# Designing a Minibinder for dCMP Deaminase

How does a small helical protein hold on to a surface where greasy side chains and charges lie side by side? That was the problem posed by this site on the dCMP deaminase from Katanobacteria. Nonpolar groups gain from being covered, whereas charged groups pay for losing water unless they receive a suitable partner in exchange.

Target sequence: MSSCTKADIGYMRRACLLCDNSKCGYKTGCVVVKEGKVVAESWNETLPGEVYCQNGECVREKEGLRGGKDIHKVCSIHAEASCIAQCAKAGLSVQDAAVYVSTFPCIICARLLAKSGIAKLFFMAEYPGGREAQSLLVNNDVKVIHITKELVWGKQS

Starting binder, 88 residues: MREELKRQVREAFDRVAETVPDPTIARLVRLVAGYFLAEGPEDIEFFKADMAILARQVRNRSSPETYERFARRLAEALELAERLSRER

Predicted starting complex, target first:
Amino acid sequence: MSSCTKADIGYMRRACLLCDNSKCGYKTGCVVVKEGKVVAESWNETLPGEVYCQNGECVREKEGLRGGKDIHKVCSIHAEASCIAQCAKAGLSVQDAAVYVSTFPCIICARLLAKSGIAKLFFMAEYPGGREAQSLLVNNDVKVIHITKELVWGKQS
Amino acid sequence: MREELKRQVREAFDRVAETVPDPTIARLVRLVAGYFLAEGPEDIEFFKADMAILARQVRNRSSPETYERFARRLAEALELAERLSRER
Repeated sequence: MSSCTKADIGYMRRACLLCDNSKCGYKTGCVVVKEGKVVAESWNETLPGEVYCQNGECVREKEGLRGGKDIHKVCSIHAEASCIAQCAKAGLSVQDAAVYVSTFPCIICARLLAKSGIAKLFFMAEYPGGREAQSLLVNNDVKVIHITKELVWGKQS
Repeated sequence: MREELKRQVREAFDRVAETVPDPTIARLVRLVAGYFLAEGPEDIEFFKADMAILARQVRNRSSPETYERFARRLAEALELAERLSRER
């Protein structure tokens, strides 16, 4: 664990547990930590008034879209964006925060995170389409740290 | 002593998981309790937060009657976990 602490693993586990609040086929969870406190947590979900995913219908499934492709065609706010929006609504700066995401962010969310002033991004699962956003995050002084599934859950027999 | 209380906590959370109809969530209740028992008292805050997340998921996926049984057992199990965290 030369790159993460026991607390980091705990926050990643929390982000992974939040995934199951999502009704989307592509479940993601996010936790934002500043000064040892969780300041935001979320999952991908539709906002009130959105009609996507009602009655079991999913726009991406109906159009045959894969994760990582046509990311502008989504029916839900991403977990990362929701967390940043929650902080903004509360008047809380995410400057120097640590962000824990269950799945590596898409390019749109990576831009948001890079601009937000966070110090660290922890992820567990790879995003479909690869990690094309990693250089953008690193070039904006965001440390990107992988926490393996085995570190979060251990070897389960 | 402390080892007996750990056993009681484990048993209590196994009984919590038995009320959960979704097998994925039931397994997570057991796993999260296992990590708490292995880690120590600073983990009581993480543990309670994790259980609150799982409780919401049980509520969203269960009948009100099933959720009520789960919630009663969870409250009792958490009281034991809090005692364990103080015994350090």

The site centered on a target helix carrying Gly10, Tyr11, Arg13, Arg14, Leu17, Leu18, Asp20 and Asn21. Trp153 lay on one flank, and the strand residues Glu41 and Trp43 were also nearby. The binder faced this surface with its second and third helices.

All structures, and all judgments of whether a mutation helped, hurt or left binding alone, came from computation and not from measurement. Each variant carried one mutation in the binder and was compared with the incumbent, the best design up to that point.

## The surroundings of the target's Leu17

The first variant was V32P, in the binder's second helix, where Val32 rested against the target's Leu17. It ranked worse than the starting design, which remained the incumbent. The proline variant could not be placed on the target with confidence, so its contacts were unknown. Proline lacks the amide hydrogen needed for helical hydrogen bonding, and it probably distorted the helix as well as altering the contact with Leu17.

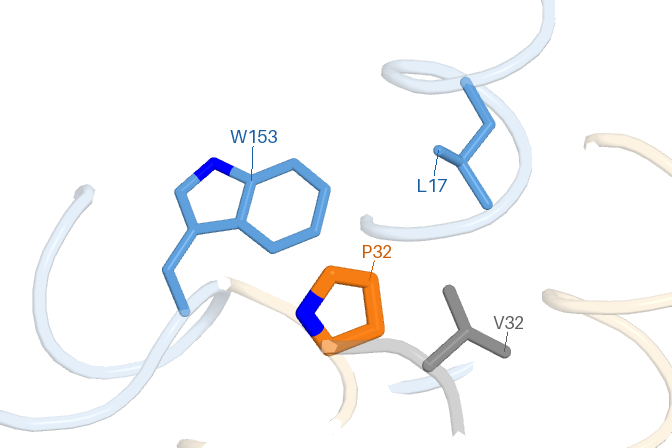
V32P near the target's Leu17 and Trp153, with the old side chain in gray, the new one in orange and target residues in blue. The close-ups each come from a single predicted structure, whose polar contacts are dashed; some don't hold up in repeat predictions, and the text doesn't count them.

One turn earlier, L28N replaced a leucine that also leaned on the target's Leu17. This mutation was predicted to be strongly beneficial, and the variant became the incumbent. Asn28 kept the contact with Leu17, and the visible gains appeared on the third helix. The binder's Asp50 formed a salt bridge with the target's Arg14, while its Phe46 left the target's Ala7, settled against Arg14 and made a backbone hydrogen bond with it. A smaller, more polar residue at position 28 may have let the whole binder seat differently.

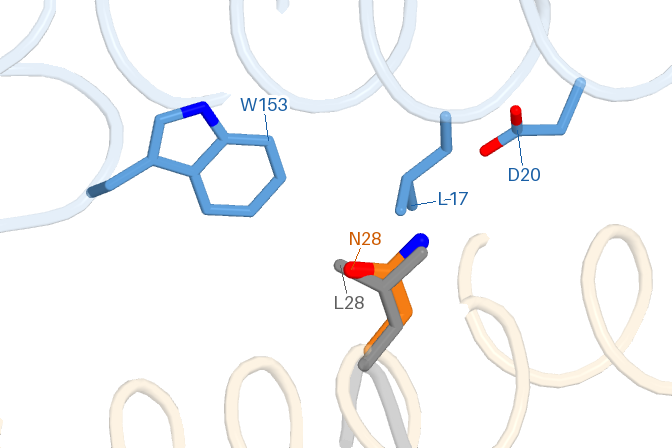
L28N with the target's Leu17, Asp20 and Trp153.

Q57K altered a third-helix glutamine that hydrogen-bonded to the backbone of the target's Leu17 and to Asn21. The variant ranked far worse and was discarded. No reliable bound arrangement emerged for it. The glutamine amide can both donate and accept hydrogen bonds, whereas the lysine side chain only donates, reaches farther and carries a charge. Those differences plausibly spoiled a closely fitted polar contact.

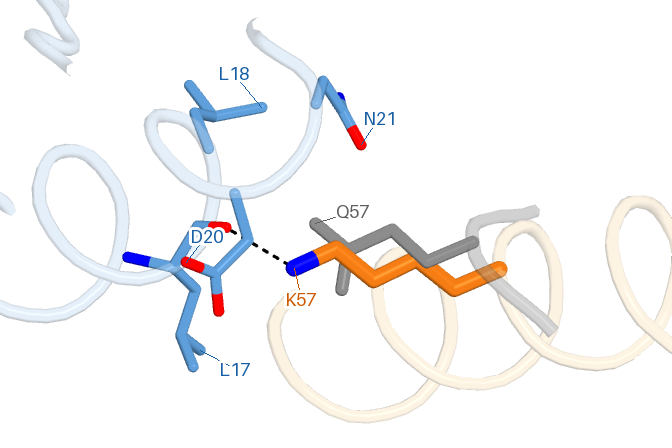
Q57K with the target's Leu17, Leu18, Asp20 and Asn21.

## The Gly10 patch and the Trp153 flank

The binder's Phe46 covered the target's Gly10, Tyr11 and Arg14, in addition to its backbone hydrogen bond with Arg14. F46M was predicted to be neutral, so the phenylalanine stayed. Met46 still lay over Gly10 and Tyr11 but lost its interactions with Arg14. Glycine has no side chain and leaves a shallow space on a helix, which a flexible methionine could apparently fill about as well as a ring.

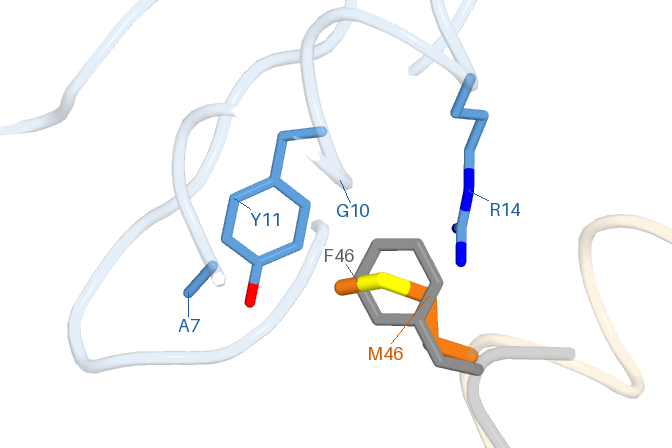
F46M with the target's Ala7, Gly10, Tyr11 and Arg14.

N28W put the largest side chain in place of the asparagine that touched the target's Leu17. The prediction was deleterious, and Asn28 was retained. Yet Trp28 contacted the target's Cys16, Leu17 and Trp153 and hydrogen-bonded to Asp20, while the binder's Leu54 also reached Leu17. These added contacts did not explain the result. Since asparagine outranked both leucine and tryptophan, a reasonable inference was that this position suited a small polar residue better than a bulky nonpolar one.

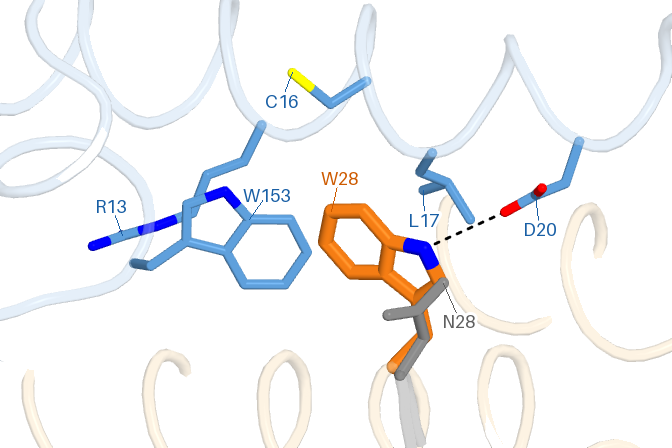
N28W with the target's Arg13, Cys16, Leu17, Asp20 and Trp153.

F46E exchanged the ring lying over the target's Gly10, Tyr11 and Arg14 for a carboxylate. The variant ranked about level with the incumbent and did not replace it. Glu46 gave up the nonpolar contacts, kept the backbone hydrogen bond and formed a salt bridge with Arg14. Charge pairing seemed to compensate for the lost packing.

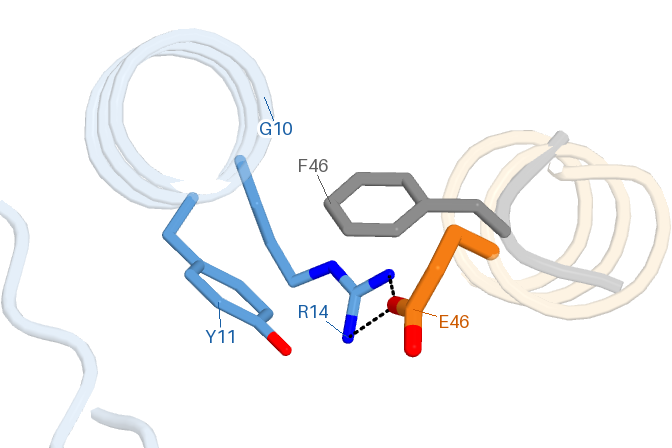
F46E with the target's Gly10, Tyr11 and Arg14.

With F46V, the same phenylalanine on that patch became a short, branched residue. This too was predicted to be neutral, leaving the incumbent in place. Val46 only grazed the target's Arg13. The binder's Asp50 switched its salt bridge from Arg14 to Arg13, and the binder's Glu39 lost its own bridge to Arg13. The ring thus appeared dispensable, perhaps because the neighboring charges could find another pairing.

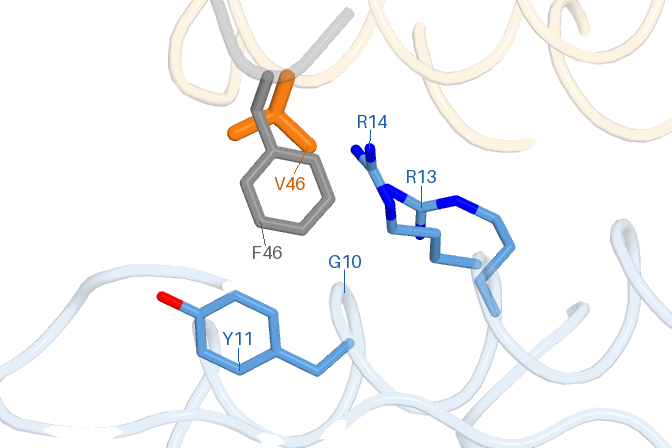
F46V with the target's Gly10, Tyr11, Arg13 and Arg14.

## The charged residues and the strand edge

A49H enlarged a third-helix alanine that only just reached the target's Arg14. The variant ranked better and became the incumbent, now carrying L28N + A49H. His49 lay against the target's Arg14 and Glu41 and hydrogen-bonded to Glu41. The likely advantage was that the imidazole spanned a gap alanine could not, offering a flat face to the arginine and a polar nitrogen to the carboxylate.

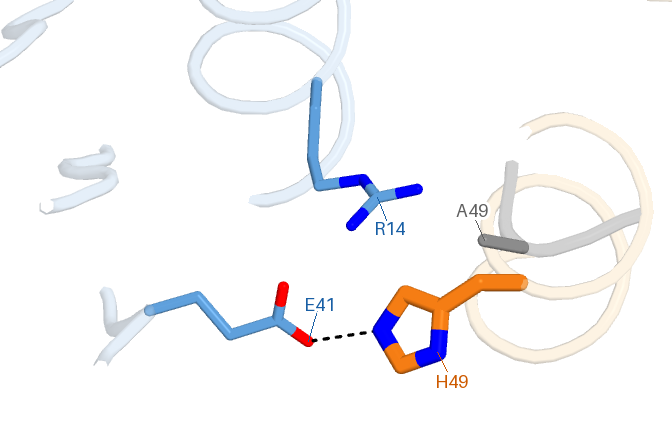
A49H with the target's Arg14 and Glu41.

In this incumbent, Glu39 on the binder's second helix formed a salt bridge with the target's Arg13. E39F was predicted to be deleterious and was not kept. Phe39 instead contacted the target's Lys6, with which it also made a backbone hydrogen bond. That evidently did not make up for removing a negative charge beside a positively charged stretch of the target.

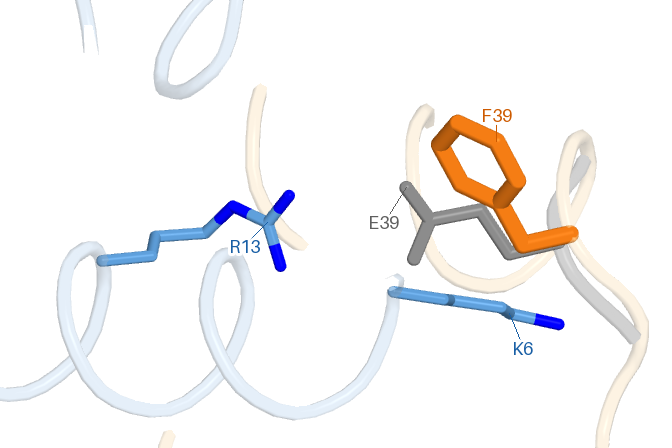
E39F with the target's Lys6 and Arg13.

E39V replaced the same partner of Arg13 with a small nonpolar residue. It ranked worse, so Glu39 remained. Val39 had no persistent contact with the target. Elsewhere, the binder's Tyr35 lost its hydrogen bonds to the backbone of the target's Trp153 and Gly154, and Phe46 lost its backbone bond with Arg14. In return, the binder's His49 hydrogen-bonded to Arg14, Asp50 bridged to Arg13 and Ile53 met Leu17.

Both replacements suggested that an acid was useful at position 39. F46V had lost the same salt bridge without a penalty, however, so the glutamate's overall charge may have mattered more than that particular pairing.

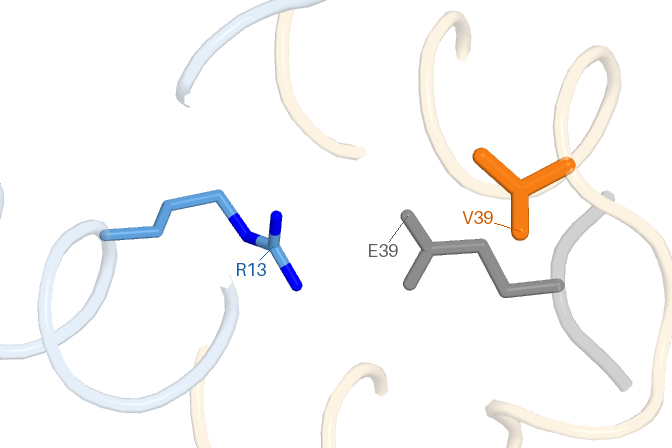
E39V with the target's Arg13.

R56K shortened a third-helix arginine that brushed the target's Trp43. The predicted effect was neutral, and the arginine stayed. Lys56 made no lasting contact with the target, which suggested that the touch on Trp43 had contributed little.

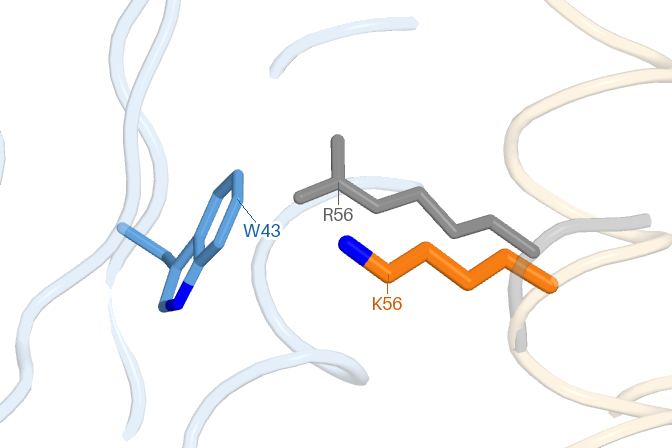
R56K with the target's Trp43.

## The center and rim of the interface

V32K introduced a charge where the binder's valine met the target's Leu17. The variant ranked far worse and was set aside. Its position on the target could not be modelled with confidence. A lysine here would probably have to shed water against a nonpolar surface, close to the like charge of the target's Arg13. Together with the proline result, this pointed to a need for a compact nonpolar residue compatible with a helix.

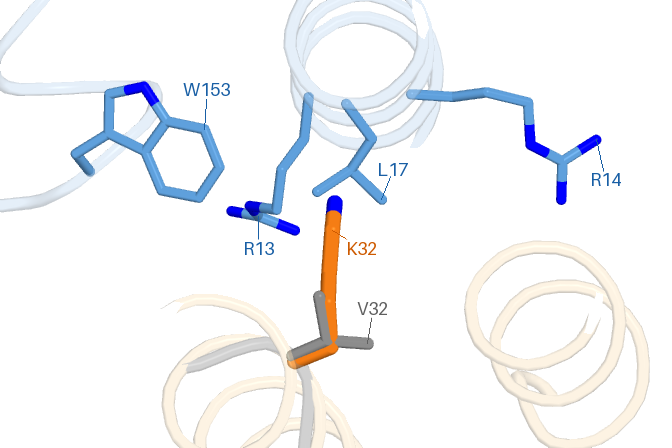
V32K, laid onto the earlier design's pose, with the target's Arg13, Arg14, Leu17 and Trp153.

D50F removed the binder aspartate that bridged to the target's Arg14 and touched Leu17. It was predicted to be strongly deleterious, and the incumbent stood. Phe50 contacted the target's Gly10, Arg13, Arg14 and Leu17, and the binder's Glu42 and Asp43 gained salt bridges to Lys6. However, the binder's Phe46 shifted from Arg14 to Ala7, and His49 lost its hydrogen bond to Glu41. The ring probably covered the arginines without balancing their charge, and it appeared to undo interactions that had arrived with the earlier improvements.

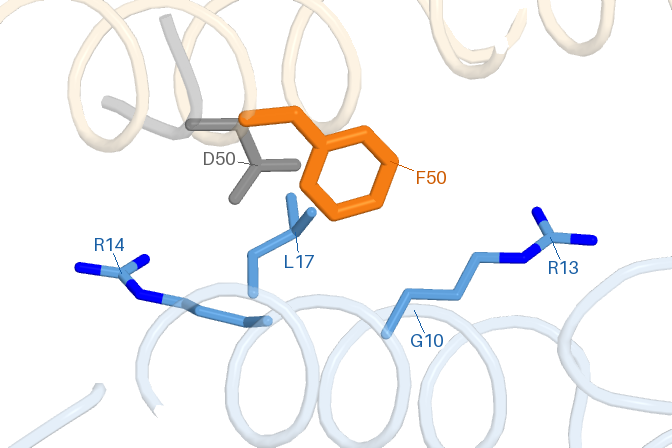
D50F with the target's Gly10, Arg13, Arg14 and Leu17.

R56M took the charge off the binder residue that lightly touched the target's Trp43. The ranking was essentially unchanged, and the mutation was not adopted. Like lysine, methionine found no stable partner on the target. Position 56 therefore seemed peripheral, whether charged or not.

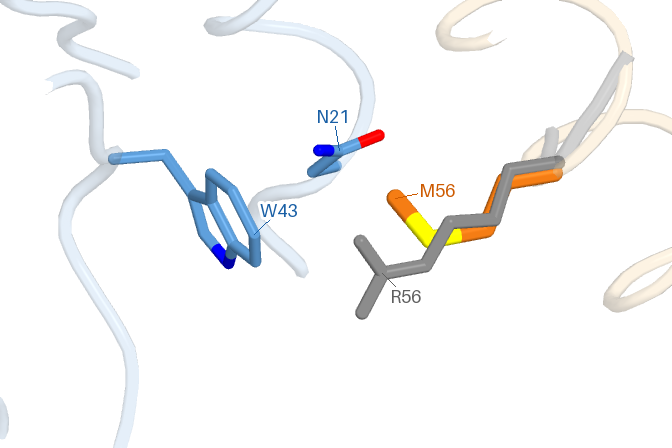
R56M with the target's Asn21 and Trp43.

F46R placed a positive charge where the binder's phenylalanine covered the target's Gly10, Tyr11 and Arg14. This variant ranked far worse than the incumbent and was dropped. Arg46 made only glancing contact with Gly10 and Arg14, although the binder's Ile53 gained a contact with Leu17. Lost packing alone was an unlikely cause, because valine and glutamate had been tolerated, albeit before His49 was introduced. Repulsion from the target's Arg13 and Arg14 fitted the series better.

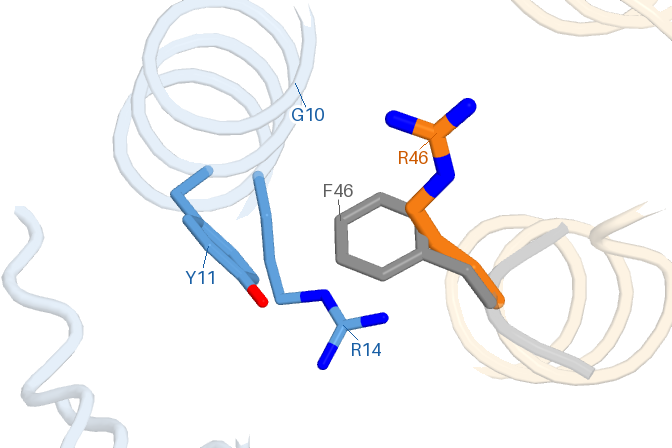
F46R with the target's Gly10, Tyr11 and Arg14.

## What this target wants from a binder

The best design overall was L28N + A49H. It ranked far better than the starting design, and its interface was predicted with confidence.

Final binder: MREELKRQVREAFDRVAETVPDPTIARNVRLVAGYFLAEGPEDIEFFKHDMAILARQVRNRSSPETYERFARRLAEALELAERLSRER

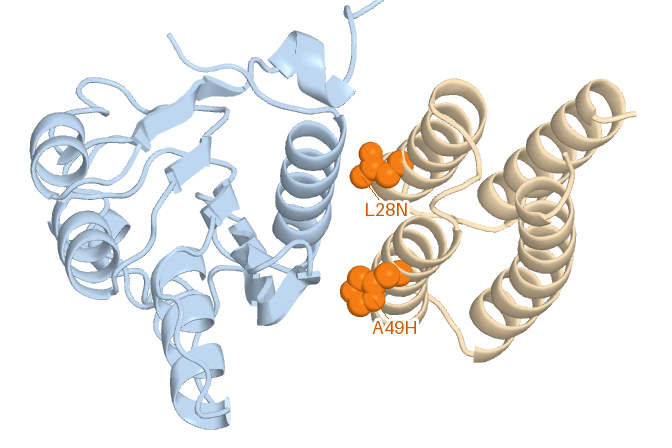
The final complex, with the target in pale blue, the binder in pale orange and the side chains that differ from the start as orange spheres.

Around the target's Leu17, the predictions favored modest side chains on the binder: a nonpolar valine at 32 and a small polar asparagine at 28. Along the charged stretch, they favored acids at 39 and 50 to face the target's Arg13 and Arg14, and a histidine at 49 to reach Glu41. Glutamine at 57 supplied hydrogen bonds to the target's Leu17 backbone and Asn21.

Other binder residues supported the modelled interface but were never varied. Leu31 and Tyr35 lay against the target's Trp153, with Tyr35 also bonding to the backbone there. Ile53 covered Arg14 and Leu18, and Arg61 bonded to the backbone of Asp20.

Binder position 46 accepted aromatic, aliphatic or acidic side chains, and position 56 was indifferent to the replacements tried. The predictions argued against positive charge at 32, 46 or 57, proline at 32, nonpolar replacements for either acid, and a large ring at 28. On this surface they favored matched size and charge over simply touching more of the target.